A binder for this site on FRM2, a nitroreductase from Saccharomyces cerevisiae, has to grip a surface with few polar side chains. The target presents two loop phenylalanines beside a helical stretch rich in alanine and other nonpolar residues. Burying such a surface is generally favorable, but greasy contacts do little to specify an orientation, so the problem is to cover it in one well-defined way. All structures and binding effects described here are inferred by computation, not observed in experiments.

Target sequence: MSPTGNYLNAITNRRTIYNLKPELPQGVGLDDVKRTVHVILKNTPTAFNSQVNRAVIIVGDTHKRIWDAVASAMPTAEAKKRPESCRDEAYGSVIFFTDEGPTEKLQRDFPALAAAFPTCAAHTTGAVQIQSWTALELLGLGANLQHYNDYVKSALPQDVPIAWTVQSQLVFGVPTALPEEKTFINNVINVYH

Starting minibinder, 63 residues: GQRFTRADREEAKAILREEGFTEGTDMFNQLLSLAQFFYSASDTATVREVVEALAELARQGRV

Computed backbone of the complex, before any changes:
Amino acid sequence: MSPTGNYLNAITNRRTIYNLKPELPQGVGLDDVKRTVHVILKNTPTAFNSQVNRAVIIVGDTHKRIWDAVASAMPTAEAKKRPESCRDEAYGSVIFFTDEGPTEKLQRDFPALAAAFPTCAAHTTGAVQIQSWTALELLGLGANLQHYNDYVKSALPQDVPIAWTVQSQLVFGVPTALPEEKTFINNVINVYH
Amino acid sequence: GQRFTRADREEAKAILREEGFTEGTDMFNQLLSLAQFFYSASDTATVREVVEALAELARQGRV
Repeated sequence: MSPTGNYLNAITNRRTIYNLKPELPQGVGLDDVKRTVHVILKNTPTAFNSQVNRAVIIVGDTHKRIWDAVASAMPTAEAKKRPESCRDEAYGSVIFFTDEGPTEKLQRDFPALAAAFPTCAAHTTGAVQIQSWTALELLGLGANLQHYNDYVKSALPQDVPIAWTVQSQLVFGVPTALPEEKTFINNVINVYH
Repeated sequence: GQRFTRADREEAKAILREEGFTEGTDMFNQLLSLAQFFYSASDTATVREVVEALAELARQGRV
């Protein structure tokens, strides 16, 4: 299969997977996950090479403690179910951030451009998240993307910089069920000459 | 946000020429495109302020 064909298969096969067990696939170590995410952070474009993307990986007791804190903050038993599943059934999470420091520096140095920089940061963190998700599923992981951002921020280890804004949590483990069949809207791409 | 008009576009080109960029080059065309993007995102920035900031970023090798 062509390199483009391999890439298109990867994005086609990537699905939200909620049903996980707290394991890594055979032959896959935590260092493989870390290396994969690190390559994506370094190589994803950022506005004016500001390099705003950050990530941490939480596993083991830290992963369980953080998701337990999220669950404990939920107001109802129903609302607790997702964080409890993350806590108990996933191997770990990648927490994605944007570092507000470089964005604020660009805004101070170039105030005429300042209004657009938050949008630039939003675009690049989305790119990092989808690339990381696709790459982890190619390693044999299942994953789902969560946005318990304020609750997660409140529970982070103390050495995580305060200037890092939590953007999402990519929760991963070994998949235990296939996702439901997906339906598509046929949105036509028009070509103009 | 602000609308980037034909007059604003001509003003941006003139400022780029003042800053030493050559019309017709890839860098000139890229800076003009960025000027539209950043100007349109702002409520209050002038065309000159936007273009001068982009010119400085280009001189820093960041464009």

At the outset, binder helix 2 sets F38 among target F48, L113, A116 and F117, with A41 against target A116. The following loop places A45 on target A112. Helix 3 spreads V50, A53, L54, E56 and L57 over target F48, F110 and L113, and the tail residues R62 and V63 meet target F48. Each mutant is built on the baseline, the best design so far, and compared with it.

## Mutant 1: Q30E, A53E

With Q30E and A53E, the binder is predicted to bind more tightly than the starting design. On helix 3, A53 touches only target F110 and L113. E53 keeps both, extends to P111 and A112, and hydrogen-bonds to the backbone of A112 and L113. Amide groups near the start of a helix often lack partners, which could explain why a carboxylate suits this nonpolar patch. Binder position 30, on helix 2, makes no lasting contact in either form, so A53E is the likelier contributor, though it is not tested alone. Both substitutions enter the baseline.

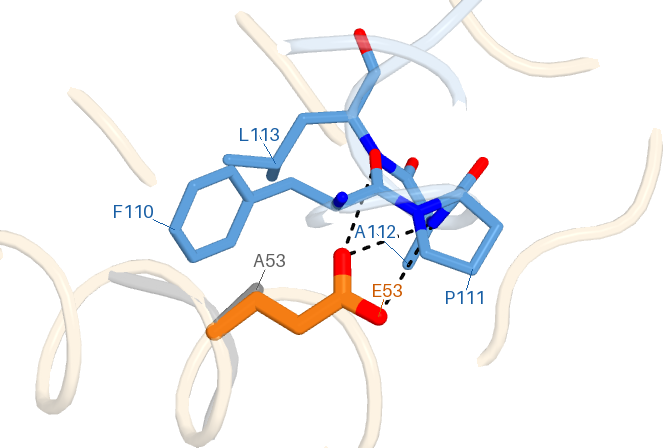
A53E beside target F110, P111, A112 and L113, with the old side chain in gray, the new one in orange and target residues in blue. The close-ups each come from a single predicted structure, whose polar contacts are dashed; the text goes by what most predictions agree on, which may be fewer bonds.

## Mutant 2: L57V, R62L

The pair L57V and R62L scores about level with the baseline, which is retained. The smaller V57 on helix 3 still reaches target F48 and F110, while L62 in the tail only grazes F48, where R62 rested. Binder F37 gains contact with target A116 and C120, and E53 loses its hydrogen bond to target L113. These gains and losses may cancel.

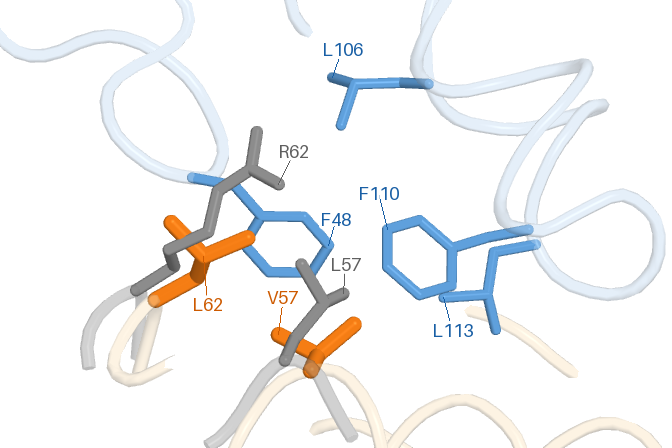
L57V and R62L with target F48, L106, F110 and L113.

## Mutant 3: D26R, A41M, D43K

Combining D26R, A41M and D43K makes predicted affinity fall sharply, and the baseline stands. Beforehand, A41 lies against target A116, while D26 on helix 2 and D43 in the loop have no stable target contact. The mutant cannot be placed reliably on the target, so contacts do not explain the loss. Two acidic residues turn basic, which could disturb the binder's electrostatics or its loop.

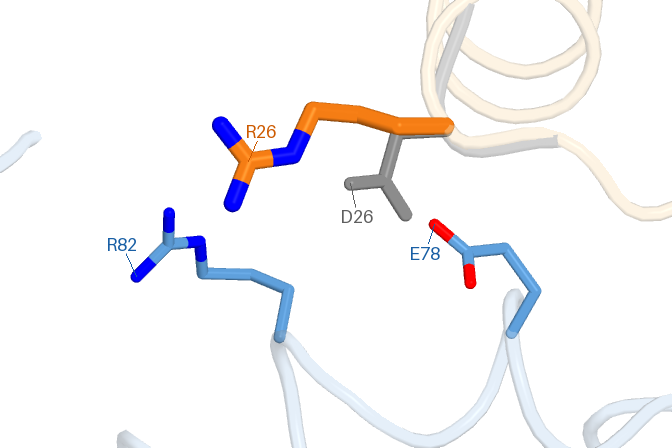
D26R with target E78 and R82, the old binder overlaid on the new pose.

## Mutant 4: D26R, E30Q, A41M

The mutant carrying D26R, E30Q and A41M scores above the baseline and replaces it. At the end of helix 2, M41 keeps alanine's contact with target A116 and stretches to T119, plausibly burying more surface with its flexible side chain. Binder positions 26 and 30 have no persistent contact, and 30 is back to its original glutamine. Because D26R and A41M are tolerated here, D43K becomes the main suspect in mutant 3, although the two mutants also differ at position 30.

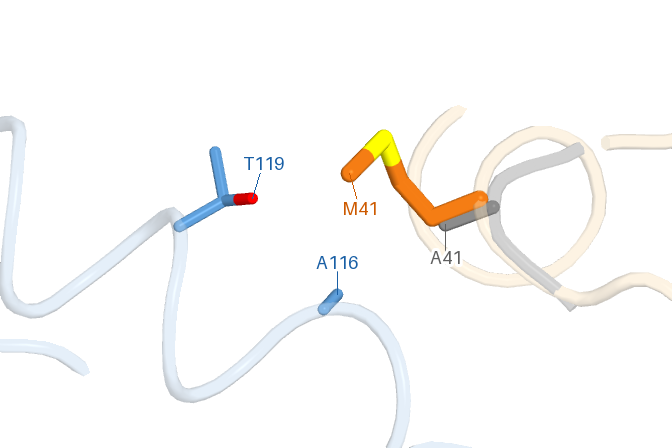
A41M with target A116 and T119.

## Mutant 5: M41V, E53F

M41V with E53F gives a far poorer predicted binder, and neither is kept. No dependable bound arrangement emerges, so the cause can only be inferred. Phenylalanine cannot accept the hydrogen bonds that E53 receives from target A112 and L113, and valine is probably too short to follow M41 out to target T119.

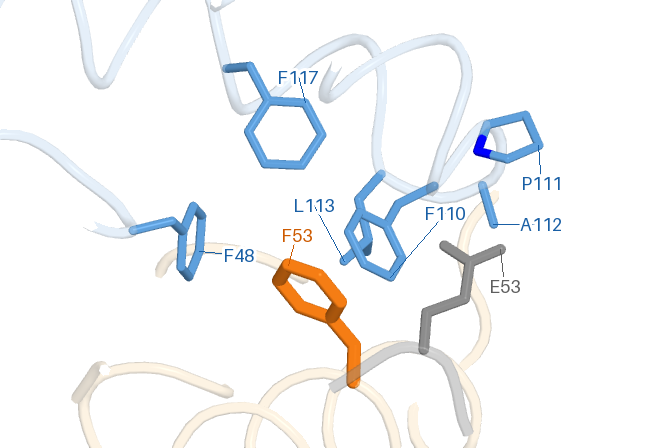
E53F with target F48, F110, P111, A112, L113 and F117.

## Mutant 6: F37Y, A45I, E53W

Together, F37Y, A45I and E53W score far below the baseline and are dropped. In the baseline, F37 on helix 2 skims target A116 and C120, while A45 and E53 both meet target A112. The mutant's placement is uncertain. Tryptophan removes the backbone-binding carboxylate, and two enlarged side chains may crowd A112, but the individual effects cannot be separated.

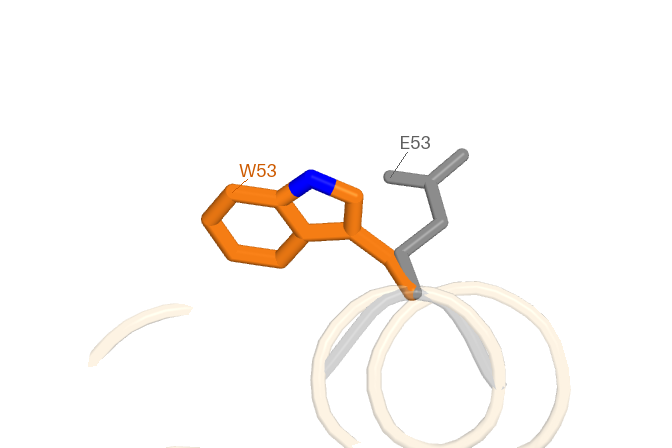
E53W with the old binder overlaid on the new pose and no target residue near enough to draw.

## Mutant 7: M41E, E53A

After M41E and E53A, the design is predicted to bind more weakly, leaving the baseline unchanged. E41 still contacts target A116 and T119 and adds a hydrogen bond to T119. A53 retains target F110 and L113 but gives up A112 and the backbone hydrogen bonds.

Packing also shifts elsewhere: binder F37 gains target T119 and H123, F38 trades target F117 for C120, and V50 leaves target L113. The new contacts apparently do not repay what is lost, and partly burying a charge at position 41 may carry its own cost.

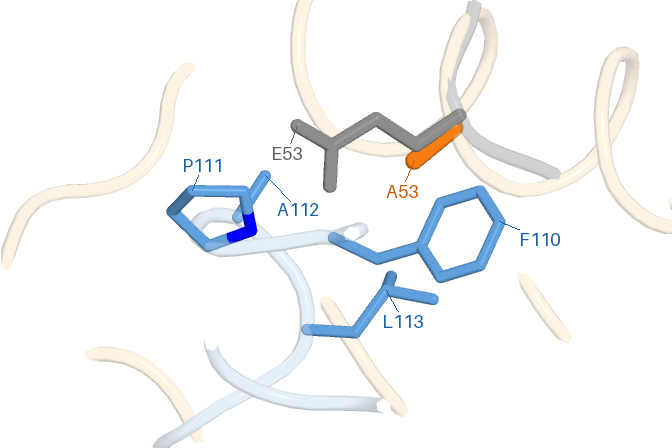
E53A with target F110, P111, A112 and L113.

## Mutant 8: S42W, R62Y

The combination of S42W and R62Y is far inferior by the score and is set aside. Both are loop positions at the rim, where S42 brushes target A112 and A115, and R62 brushes target F48, L106 and F110. The modelled complex is too uncertain to interpret. One possibility is that tryptophan finds no room where serine sat beside the target helix.

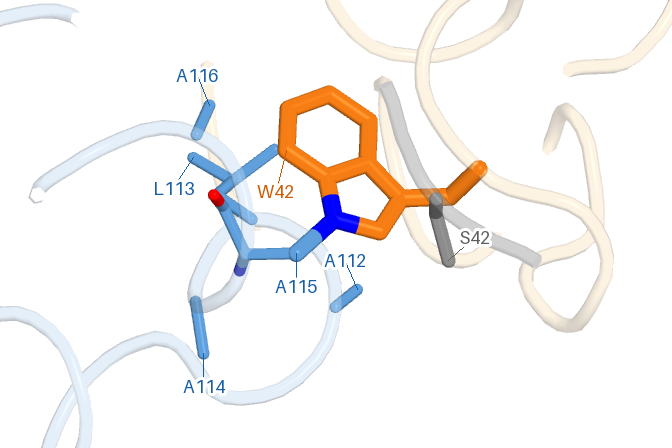
S42W with target A112, L113, A114, A115 and A116.

## Mutant 9: M41Y, S42V, L57M

With M41Y, S42V and L57M, predicted affinity falls steeply, so the baseline holds. The substitutions affect both binding helices, since M41 covers target A116 and T119 and L57 covers target F48 and F110. No trustworthy pose shows what replaces those contacts. A rigid ring at 41 or a branched residue in the adjoining loop might fit poorly.

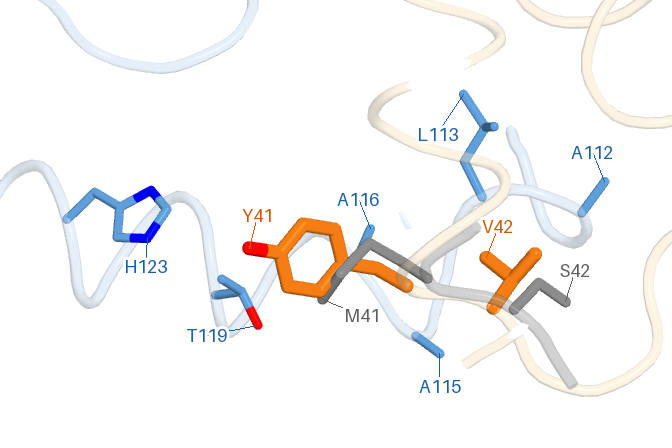
M41Y and S42V with target A112, L113, A115, A116, T119 and H123.

## Mutant 10: F38H, S40Q, V50I

F38H, S40Q and V50I leave predicted affinity essentially unchanged and are not adopted. On helix 2, the smaller, more polar H38 keeps target L113 and A116 but loses F48 and F117, and position 40 stays out of the interface. On helix 3, I50 adds target A112 to the L113 that valine already reached. Binder R62 also settles against target F48 and hydrogen-bonds to its backbone, perhaps helping to offset the reduced packing at 38.

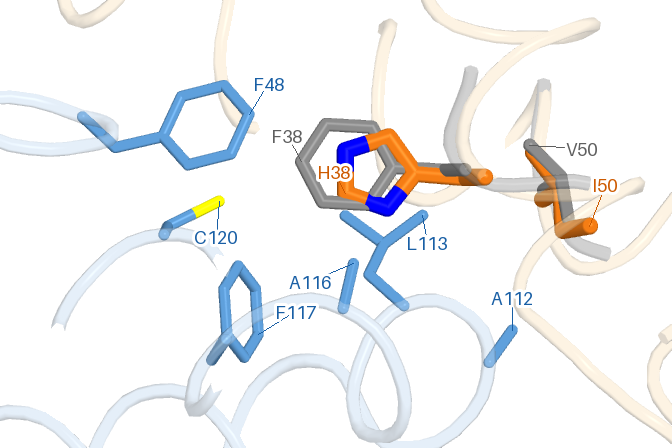
F38H and V50I with target F48, A112, L113, A116, F117 and C120.

## Mutant 11: F38M, E53V

A binder with F38M and E53V is predicted to bind far more weakly and is discarded. It has no convincing docked position. Methionine removes the ring that sits among target F48, L113, A116 and F117, while valine cannot reproduce the hydrogen bonds of E53 and is less favorable in a helix. Either substitution, or both, could be responsible.

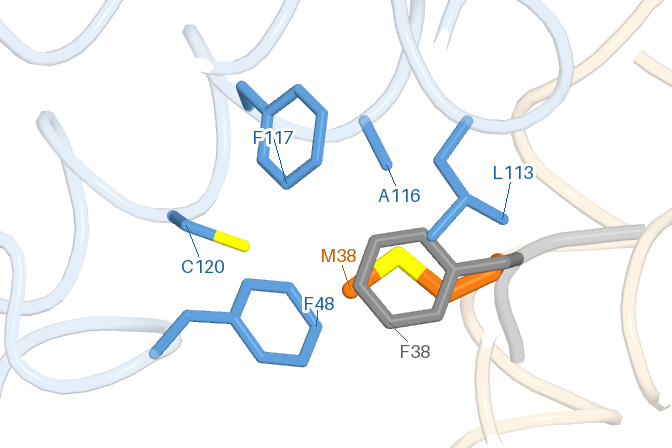
F38M with target F48, L113, A116, F117 and C120.

## Mutant 12: F37A, L54F

F37A plus L54F scores far below the baseline, which remains in place. L54 on helix 3 lies against target F48 and L113, whereas F37 is marginal to the interface. Without a reliable complex, the explanation is tentative: phenylalanine may overfill the space at 54, or losing the ring at 37 may loosen the binder's own packing.

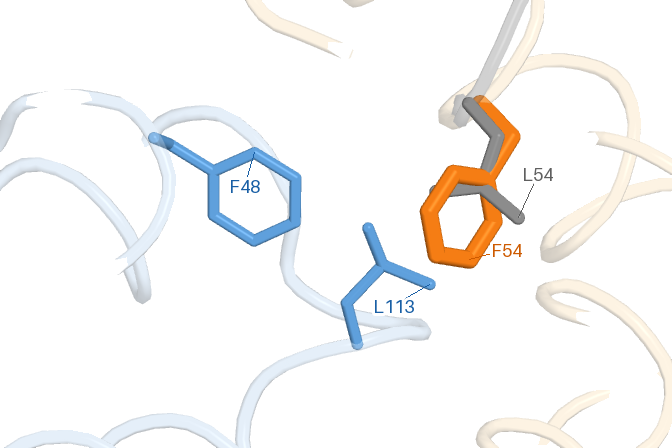
L54F with target F48 and L113.

## Mutant 13: E19K, M41A, E53S

E19K, M41A and E53S yield a poorer predicted binder, and the set is not carried forward. A41 reaches target A116 but no longer T119. S53 touches target F110 and L113 but seems too short for the backbone hydrogen bonds. Binder V50 also loses target L113, although F37 picks up T119. Position 19, on helix 1, makes no sustained contact, so the two shortened side chains are the likelier cause.

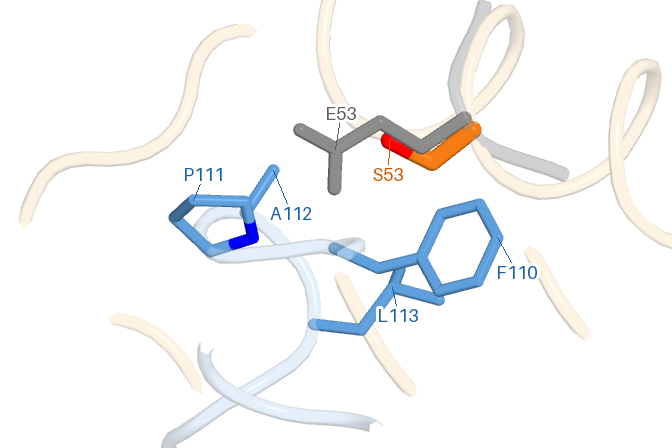
E53S with target F110, P111, A112 and L113.

## Mutant 14: F38H, E53S

With F38H and E53S, the design is comparable to the baseline by the score and does not replace it. H38 holds target F48, L113 and A116 but loses F117, and S53 again lacks the bonds to target A112 and L113. As in mutant 10, H38 is accompanied by binder R62 lying against target F48 and bonding to its backbone. This may compensate, suggesting that E53 is dispensable in some settings.

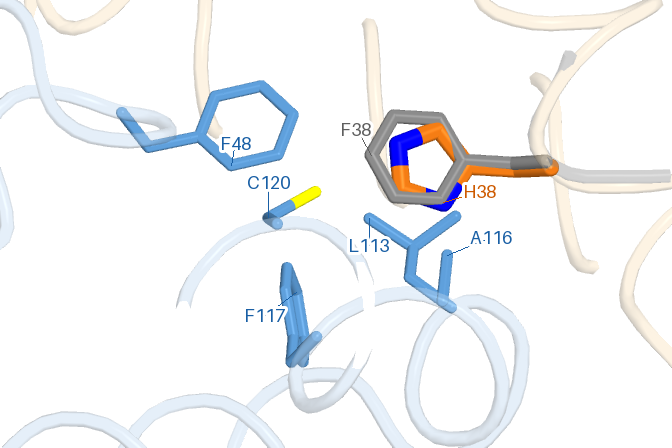
F38H with target F48, L113, A116, F117 and C120.

## Mutant 15: E19K, E56V

On introducing E19K and E56V, predicted affinity rises slightly, and both join the baseline. Position 56 on helix 3 contacts target F110 before and after, but valine offers that ring a nonpolar surface with no charge to desolvate. This may account for the small gain. K19 has no regular target contact, though an indirect effect cannot be excluded.

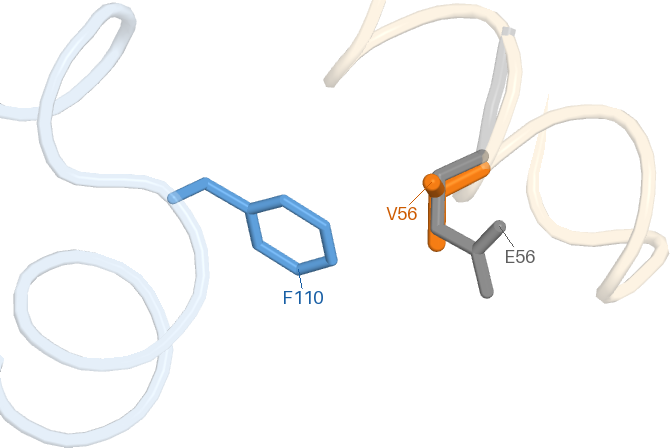
E56V with target F110.

## Mutant 16: R62M, V63H

R62M with V63H is inferior by the score, so the original tail stays. R62 lightly touches target F48, L106 and F110, and V63 just reaches F48, but neither replacement maintains a contact. Binder M41 also loses target T119, hinting that the tail influences how the whole binder sits.

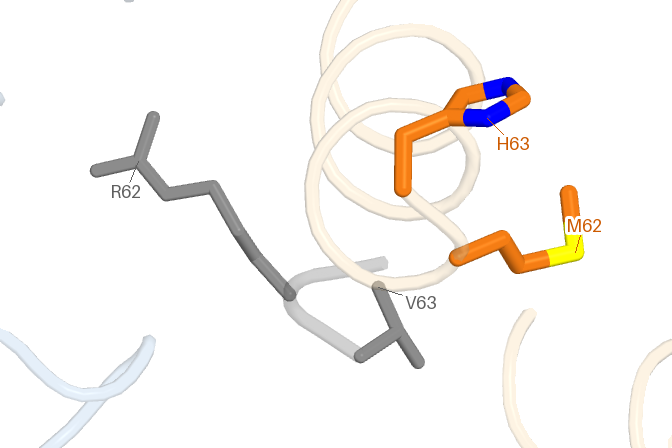
R62M and V63H with the old binder overlaid on the new pose and no target residue within drawing distance.

## The resulting design

The best design overall is mutant 15, which differs from the start by E19K, D26R, A41M, A53E and E56V. It scores far above the starting design, and its interface is predicted with moderate confidence.

Final sequence: GQRFTRADREEAKAILREKGFTEGTRMFNQLLSLAQFFYSMSDTATVREVVEELAVLARQGRV

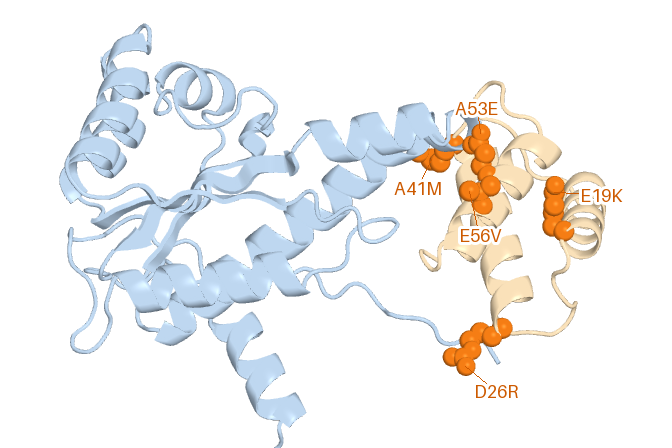
The whole final complex, with the target in pale blue, the binder in pale orange and side chains that differ from the start as orange spheres.

The predictions favor a nonpolar face of moderately sized side chains, combined with hydrogen bonding to the target backbone. Glutamate at binder position 53 supplies that bonding at target A112 and L113. Every mutant replacing it scores lower except the one pairing serine with H38, where R62 bonds to the backbone of target F48 instead.

On helix 2, the favored residues are a ring at 38, against target L113 and A116 and the neighboring phenylalanines, and a flexible methionine at 41 that reaches target T119. Binder A45 covers target A112, V50 and L54 cover L113, and V56 and L57 cover F110, with L57 also meeting F48. Conservative aliphatic swaps at 50 and 57 appear tolerated, while K19 and R26 have no evident interface role.

The predictions disfavor aromatic or branched hydrophobic residues at 53, added bulk at 42, 45 or 54, lysine at 43, and replacing both tail residues at once. Each of these cautions comes from mutants with several substitutions, so none is established for a single position.